# Substitutions in a minibinder against a SnoaL-like domain-containing protein

The target was a SnoaL-like domain-containing protein from Pseudomonadota.

Target sequence: MQAADPLAVVQRFFRRAGTAQDVSEIAELVSEDVDWFVAGDLETVPWIGRKAGRAGAAQFYAQIREQLISERFEITTFVAQGERVLALGELASRVRRTGKLIESEFAFDFVVKNGLITRFRLFEDSFAVAAACA

Starting binder sequence: SFSRRVIIYIMIMLIAEFEELMEKVDGEVVEEEIEEFLKLAEDAAEIFERLEESGDENAEELEDELYDIADAMDRIIDRIEEKAQ

Co-folded model of the target and the binder:
């Protein structure tokens, strides 16, 4: 039960996102047919958009680690119902190339089936993100 | 690529998940894992104290060590979860 619990899977995902040396360890929690998307200015913001499979999930976190300095990341609320998990919180990340700061509230929206994330959405202030990358 | 506040949050999250897990598993089955986790938490506390006392000169090295400790703590939680199944 614990390994299949959607909340536990999402908590493990965030632990690995913050600690794992190899981003492939994060991607192990994602299904190959994952519905992974982050909306925004795709021409300006390199790490967002649609990602395919485990390789795409790993690429997302590799790009974030390469291009951003995380100054604050705090999940303030988890809401879990059935297979769906929401993680609400706040972040501040500095873009290495521009030196500009992204500050945003966020909501991550997950669906977890059979111990794997099958849907990933990050909702954030896409205007702030694009402005920091410009 | 991260601030001290981020690693503090990660540590709080790891400790909370460990405590939650201890409510669900037989401590005798995971006695070694409990000892390892608590030792790592103690090591992390000492590093946080050193960060408060030092200037910026050693901060990156100490923060990298905290991330290594956090990674080790995460792996212990995985082992406990596997034993609880």
């Amino acid at each position: 039960m614990q390994a299949a619990d959607p909340l536990a899977v999402v908590q493990r995902f965030f632990r690995r996102a913050g600690t794992a040396q190899d981003v492939s360890e994060i991607a192990e929690l994602v299904s190959e047919d994952v519905d992974w998307f982050v909306a925004g200015d795709l021409e300006t913001v390199p790490w967002i958009g649609r990602k395919a499979g485990r390789a795409g999930a790993a690429q997302f976190y590799a790009q974030i680690r390469e291009q951003l300095i995380s100054e604050r990341f705090e999940i303030t609320t988890f809401v879990a119902q059935g297979e769906r998990v929401l993680a609400l919180g706040e972040l501040a990340s500095r873009v290495r190339r521009t030196g500009k700061l992204i500050e945003s509230e966020f909501a991550f929206d997950f669906v977890v089936k059979n111990g794997l994330i099958t849907r990933f959405r990050l909702f954030e202030d896409s205007f702030a993100v694009a402005a920091a990358c410009a | 690529s991260f601030s001290r506040r981020v690693i503090i949050y990660i540590m709080i999250m790891l400790i909370a998940e460990f405590e939650e897990l201890m409510e669900k598993v037989d401590g005798e089955v995971v006695e070694e894992e409990i000892e390892e986790f608590l030792k790592l938490a103690e090591d992390a506390a000492e590093i946080f104290e050193r960060l408060e006392e030092s200037g910026d000169e050693n901060a990156e090295e100490l923060e990298d060590e905290l991330y290594d400790i956090a990674d080790a703590m995460d792996r212990i939680i995985d082992r406990i979860e596997e034993k609880a199944q």

Every structure and binding outcome here came from computation rather than experiment.

## Binder valine 6 to tyrosine

Owing to this substitution, the predicted complex weakened. In the binder's first helix, Val6 had rested against Ser70 and Arg72 on a target strand. With tyrosine, the binder could not be placed reliably, perhaps because the ring was too large for that space.

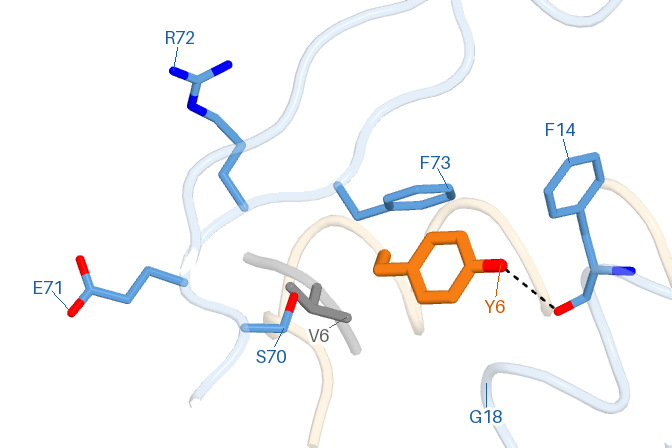
Valine 6 to tyrosine near target Ser70 and Arg72, with the old side chain gray, the new one orange and target residues blue. Here and below, any dashes link polar atoms that lie close in one sampled model; the text goes by what most predictions agree on, which may be fewer bonds.

## Binder leucine 14 to tryptophan and lysine 24 to tyrosine

Honestly, this first-helix mutant looked like a step backward in the prediction. Binder Leu14 had leaned on target Arg15, while Lys24 had no lasting partner. The variant's position was uncertain, and neither aromatic could be blamed alone.

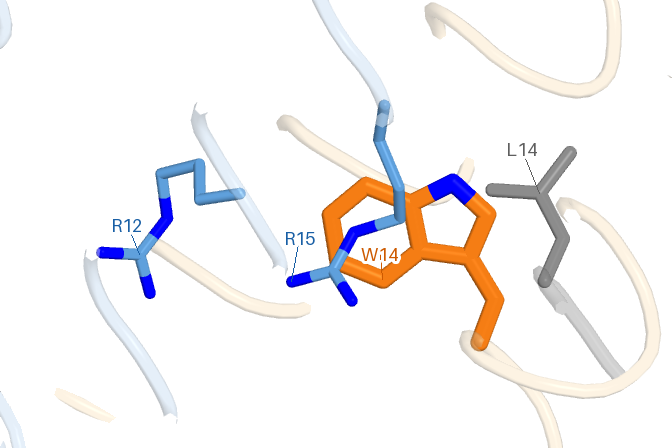
Leucine 14 to tryptophan near target Arg12 and Arg15.

## Binder glutamate 81 to threonine

In this model, threonine appeared to leave the binder worse at binding the target. Glu81, in the binder's third helix, had formed a salt bridge with target Arg12. No dependable binding arrangement emerged, plausibly because a short, neutral side chain could not replace that charge pair.

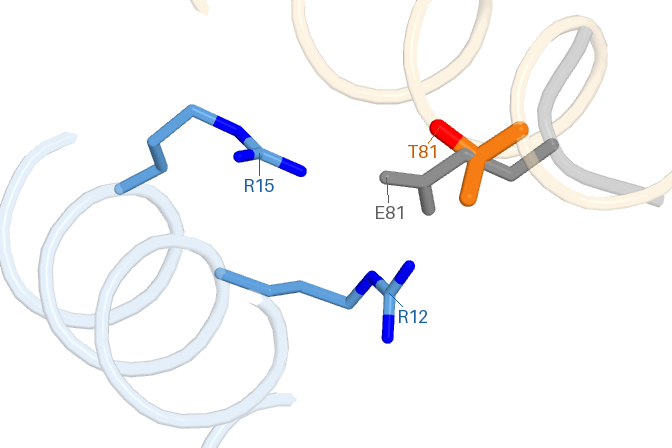
Glutamate 81 to threonine near target Arg12 and Arg15.

## Binder aspartate 74 to asparagine

With this third-helix substitution, the predicted complex strengthened. Binder Asp74 had made a salt bridge with target Arg15. Asparagine hydrogen-bonded to that arginine instead and packed against both it and target Thr19. Binder Phe2 also reached target Gly18, and binder Asp71 lost its close approach to the like-charged target Glu25, although binder Ala70 left target Thr19.

A neutral amide, able to donate and accept hydrogen bonds, apparently suited this spot better than a charge. This variant became the parent sequence.

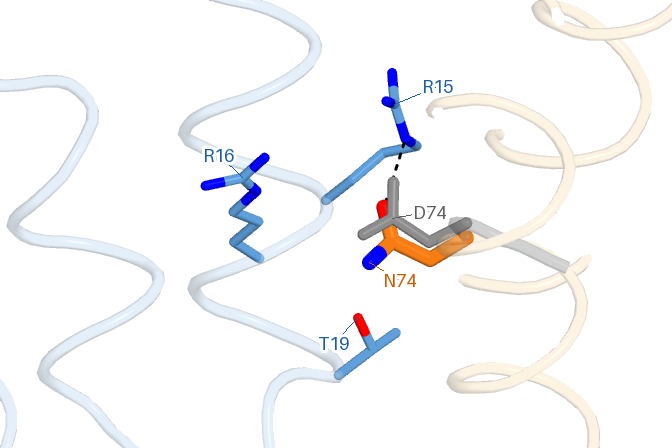
Aspartate 74 to asparagine beside target Arg15, Arg16 and Thr19.

## Binder leucine 14 to aspartate and leucine 21 to glutamine

This mutant looked like a big step backward computationally. In the first helix, binder Leu14 had lain against target Arg15, and Leu21 had grazed target Gln2. The variant found no convincing placement. Replacing both leucines with polar residues may have disturbed the binder's own packing.

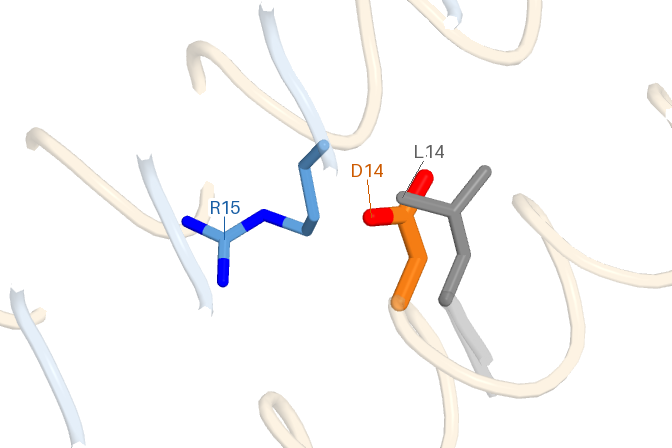
Leucine 14 to aspartate beside target Arg15.

## Binder glutamate 17 to valine and arginine 75 to lysine

In this model, the pair appeared to improve binding. Binder Glu17, in the first helix, had contacted target Gln11 and formed a salt bridge with Arg15, which valine only brushed. In the third helix, lysine kept the salt bridge that binder Arg75 had made with target Glu25.

Binder Leu14 and Ile77 also lost their packing on target Arg15, and binder Asp71 neared target Glu25 again, so the contacts did not explain the gain. Both substitutions entered the parent sequence.

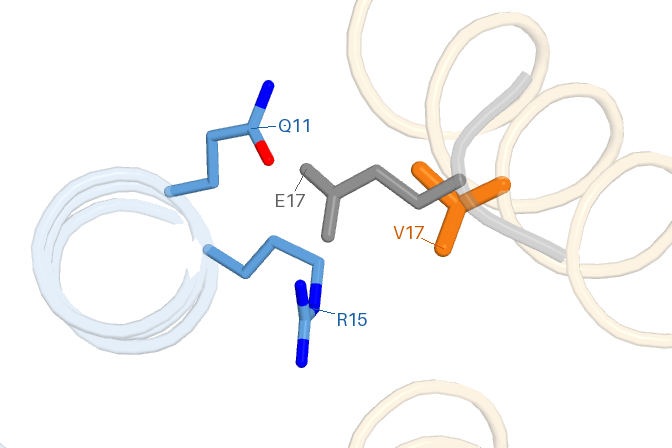
Glutamate 17 to valine near target Gln11 and Arg15.

## Binder valine 6 to serine, tyrosine 9 to asparagine and isoleucine 77 to aspartate

Owing to these substitutions, the predicted complex weakened sharply. Binder Val6 and Tyr9 had lain along the target strand from Ser70 to Glu74, while Ile77, in the third helix, had skimmed target Arg15. The binder's placement became unreliable, possibly because so much nonpolar surface went at once.

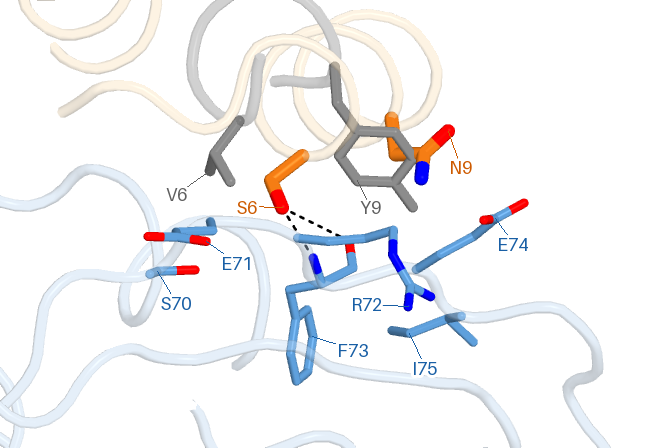
Valine 6 to serine and tyrosine 9 to asparagine along target Ser70 through Ile75.

## Binder aspartate 68 to glutamate, alanine 70 to valine and glutamine 85 to threonine

Honestly, the prediction for this mutant looked far worse. In the third helix, binder Asp68 and Ala70 had only grazed target Gln21 and Thr19, respectively, and the binder's terminal Gln85 had rested on target Ala3. No trustworthy arrangement emerged, and those light contacts did not explain so large a drop.

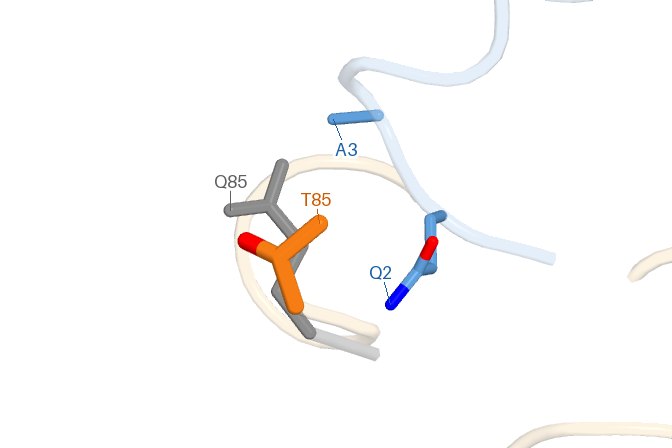
Glutamine 85 to threonine near target Gln2 and Ala3.

## Binder methionine 13 to tyrosine, aspartate 71 to alanine and aspartate 78 to leucine

In this model, these substitutions left the binder much worse at binding. Binder Met13 had packed against target Arg15, and Asp71 against target Thr19 and Gln21. Binder Asp78, in the third helix, had made salt bridges with target Arg12, Arg15 and Arg16.

The variant could not be positioned with confidence. Putting leucine against that positive cluster was a likely cause, though it was never tested alone.

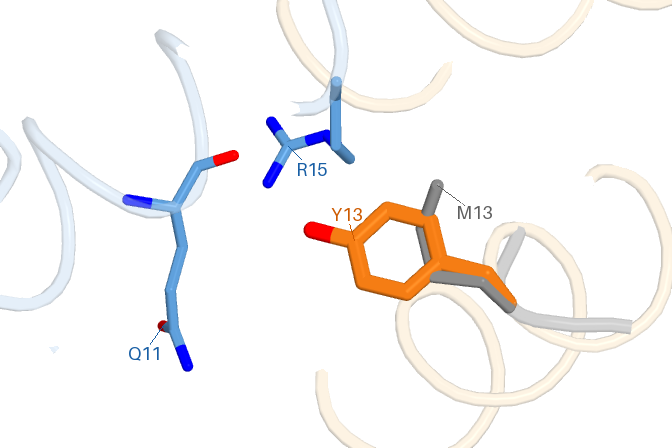
Methionine 13 to tyrosine, laid onto the earlier design's pose, near target Gln11 and Arg15.

## Binder isoleucine 77 to tryptophan

Owing to this third-helix substitution, the modelled complex weakened greatly. Binder Ile77 had made only glancing contact with target Arg15, yet tryptophan left the binding arrangement uncertain. Isoleucine may have mattered for the fit of the binder's own helices.

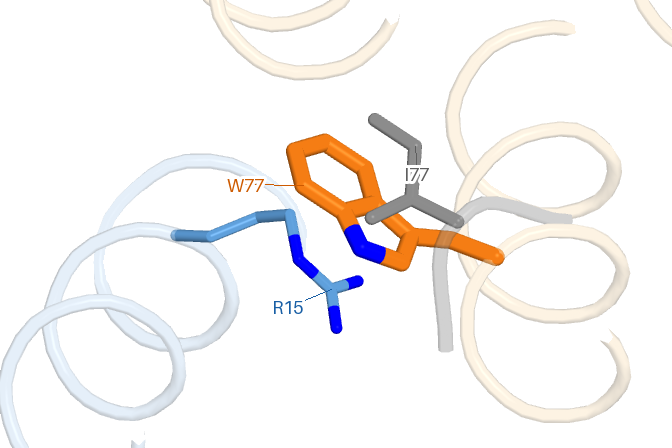
Isoleucine 77 to tryptophan beside target Arg15.

## Binder aspartate 68 to leucine

This mutant looked like an improvement in the prediction. Binder Asp68, in the third helix, had hardly reached target Gln21. Leucine packed against it, and binder Asp71 gained contact with target Ala20. A nonpolar side chain probably covered this target loop at a lower cost in shed water than a carboxylate. Leu68 joined the parent sequence.

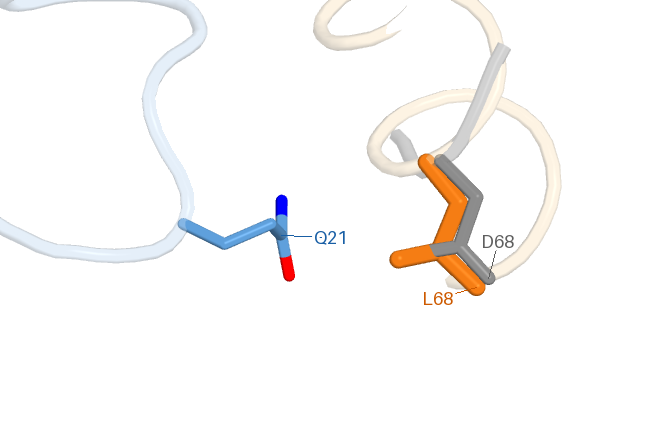
Aspartate 68 to leucine beside target Gln21.

## Binder valine 6 to threonine

In this model, threonine appeared to weaken binding. Binder Val6 had packed against target Ser70, Glu71 and Arg72. Threonine instead hydrogen-bonded to the backbone of target Ser70 and Glu71, while binder Tyr9 lost its bond to the backbone of target Ile75. Given the tyrosine result too, this position seemed to want something both compact and nonpolar.

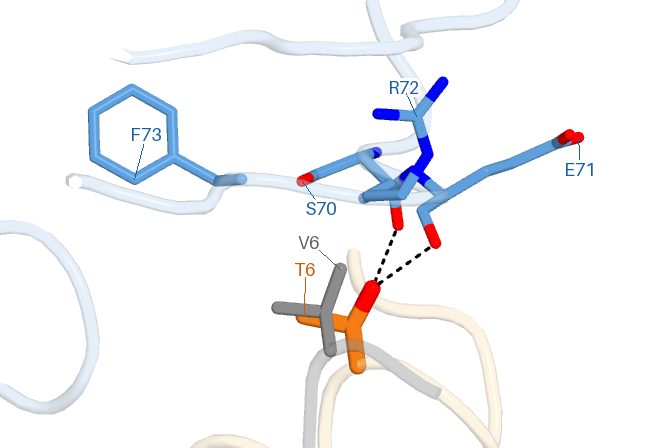
Valine 6 to threonine beside target Ser70, Glu71 and Arg72.

## Binder tyrosine 9 to phenylalanine

With phenylalanine, the predicted complex held about as well as before. Binder Tyr9, in the first helix, had lain against target Glu74 and hydrogen-bonded to the backbone of target Ile75. Phenylalanine merely brushed target Phe73, and binder Ser3 and Val6 lost some strand contacts. Easing the like-charge approach of binder Arg5 to target Arg72 may have compensated. The parent sequence kept tyrosine.

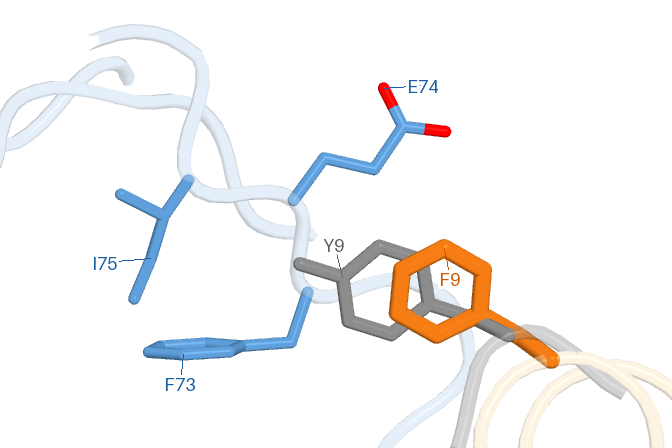
Tyrosine 9 to phenylalanine near target Phe73, Glu74 and Ile75.

## Binder serine 1 to tryptophan, aspartate 71 to asparagine and asparagine 74 to serine

Honestly, this mutant looked like a wash in the model. At the binder's N-terminus, Trp1 kept the backbone hydrogen bond to target Ser70 and added packing on target Arg65. Binder Asn71 traded the aspartate's loop packing and repulsion from target Glu25 for a bond to the backbone of target Thr19. Binder Ser74 held target Thr19 but lost Arg15. Gains and losses may have cancelled, and nothing was carried forward.

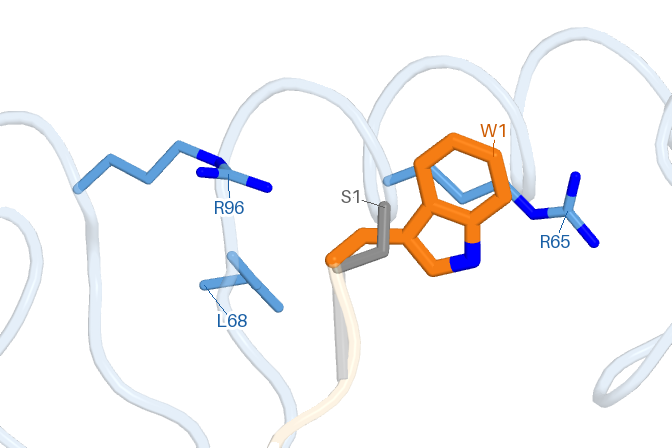
Serine 1 to tryptophan near target Arg65, Leu68 and Arg96.

## Binder arginine 5 to glutamine and lysine 75 to tyrosine

In this model, the pair made binding far worse. Binder Arg5, in the first helix, had packed against target Arg72 despite their like charges, whereas glutamine just grazed target Glu71. Binder Tyr75 found no steady partner to replace the lysine's salt bridge with target Glu25. Either loss could have driven the drop.

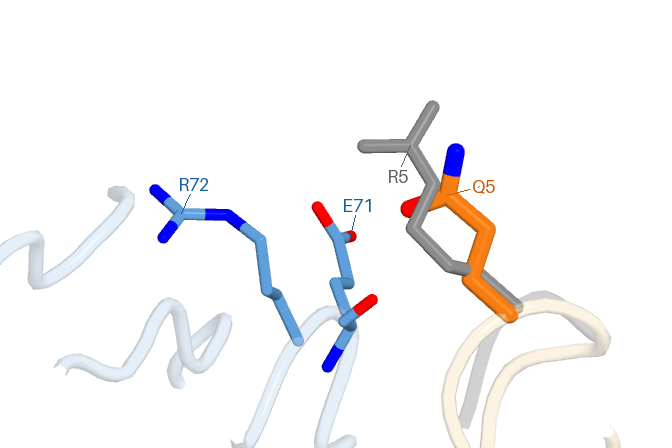
Arginine 5 to glutamine near target Glu71 and Arg72.

## Binder serine 3 to threonine

After this substitution in the binder's N-terminal loop, the predicted complex was essentially unchanged. Like serine, threonine hydrogen-bonded to the backbone of target Ser70 and Glu71 and packed against the latter. Either small hydroxyl side chain seemed adequate, and serine stayed.

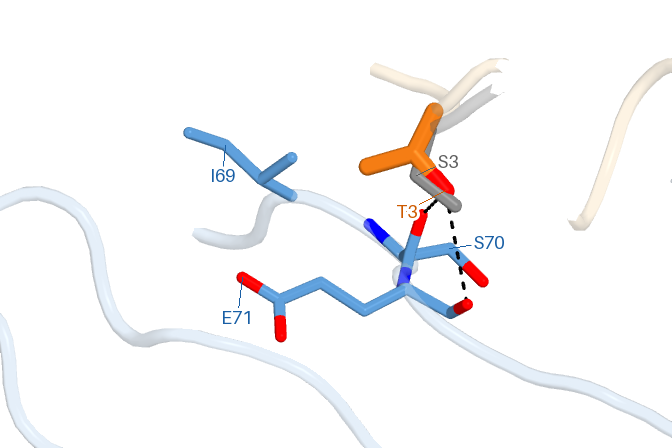
Serine 3 to threonine beside target Ile69, Ser70 and Glu71.

## Binder leucine 14 to methionine, isoleucine 77 to proline and glutamate 81 to glycine

Computationally, this mutant looked like a major step backward. Binder Leu14 and Ile77 had made only faint target contacts, but Glu81 had formed salt bridges with target Arg12 and Arg15. No reliable placement emerged. Besides the lost charge, proline and glycine probably destabilized the binder's third helix.

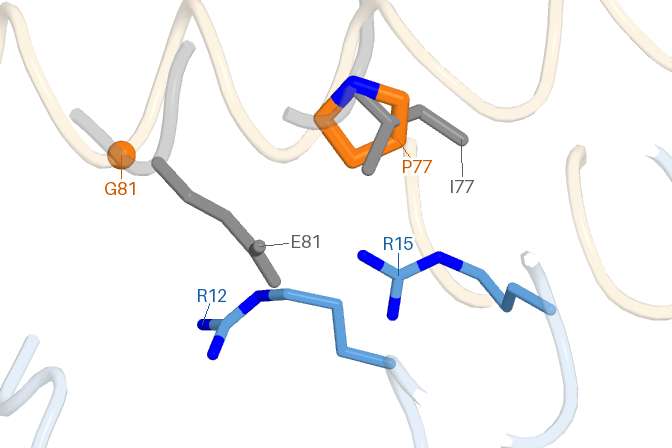
Glutamate 81 to glycine and isoleucine 77 to proline, laid onto the earlier design's pose, near target Arg12 and Arg15.

## Binder asparagine 74 to histidine

In this model, histidine left the binder far worse at binding. Binder Asn74 had hydrogen-bonded to target Arg15 and Thr19. Histidine still packed against both and reached target Ala20, but bonded to target Glu25 instead, while binder Asp71 lost its packing on target Thr19 and Ala20. The larger ring apparently disrupted a site that suited a small polar group.

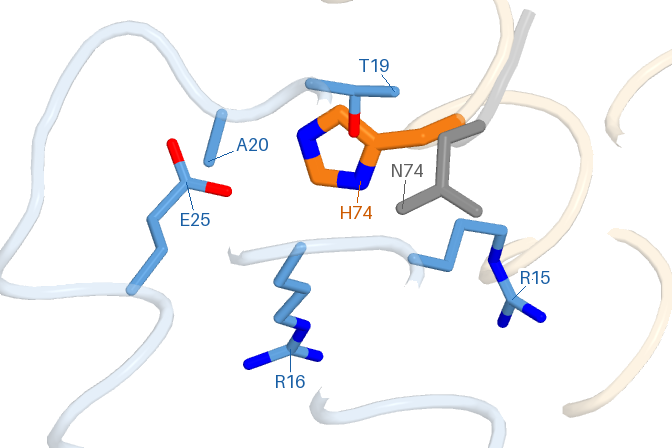
Asparagine 74 to histidine near target Arg15, Thr19, Ala20 and Glu25.

## Binder phenylalanine 2 to tyrosine, lysine 24 to glutamine and aspartate 71 to serine

Owing to these substitutions, the predicted complex strengthened. In the N-terminal loop, binder Tyr2 kept the phenylalanine's packing on target Gly18, added packing on Ser70, and hydrogen-bonded to the backbone of target Ala17 and Gly18. Binder Gln24 bonded to the backbone of target Met1, where lysine had lacked a steady partner.

Binder Ser71 gave up the aspartate's loop packing but escaped repulsion from target Glu25 and bonded to the backbone of target Thr19. Binder Tyr67 also gained a bond to that backbone while losing one to target Arg65. No substitution could be credited alone, and all were kept.

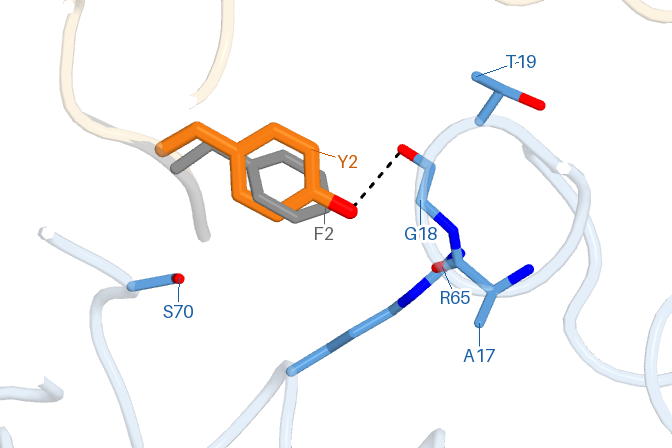
Phenylalanine 2 to tyrosine near target Ala17, Gly18 and Ser70.

## The overall best design and what the target wants

That variant was the overall best, with a confidently modelled interface and far better predicted binding than the start. It carried Tyr2, Val17, Gln24, Leu68, Ser71, Asn74 and Lys75.

Final binder sequence: SYSRRVIIYIMIMLIAVFEELMEQVDGEVVEEEIEEFLKLAEDAAEIFERLEESGDENAEELEDELYLIASAMNKIIDRIEEKAQ

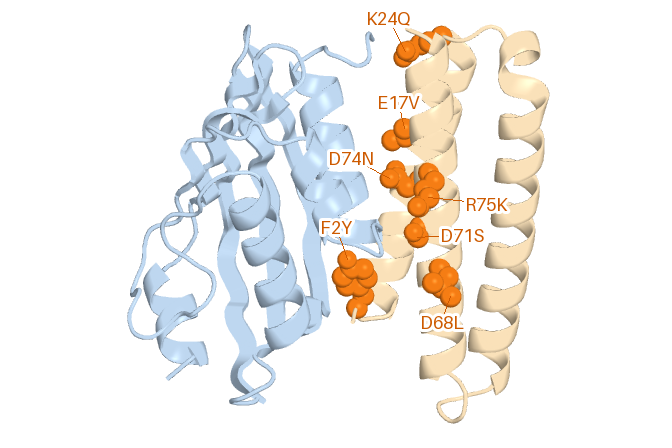
The whole final complex, with the target pale blue, the binder pale orange and side chains that differ from the start as orange spheres.

Along the target strand from Ser70 to Ile75, the predictions favored compact, nonpolar valine at binder position 6, and accepted serine or threonine at 3 and either tyrosine or phenylalanine at 9. Against target Arg12, Arg15 and Arg16, they favored keeping binder Glu81 and, less directly, Asp78.

Around target Ala17 to Gln21, they favored neutral groups: asparagine at binder position 74, leucine at 68 and, with combined substitutions as the only evidence, tyrosine at 2 and serine at 71. A positive charge at binder position 75 complemented target Glu25.

The predictions argued against bulky rings at binder positions 6, 74 and 77, polar replacements for Val6, removing the acids facing the target's arginine cluster, and probably helix-breaking residues in the third helix.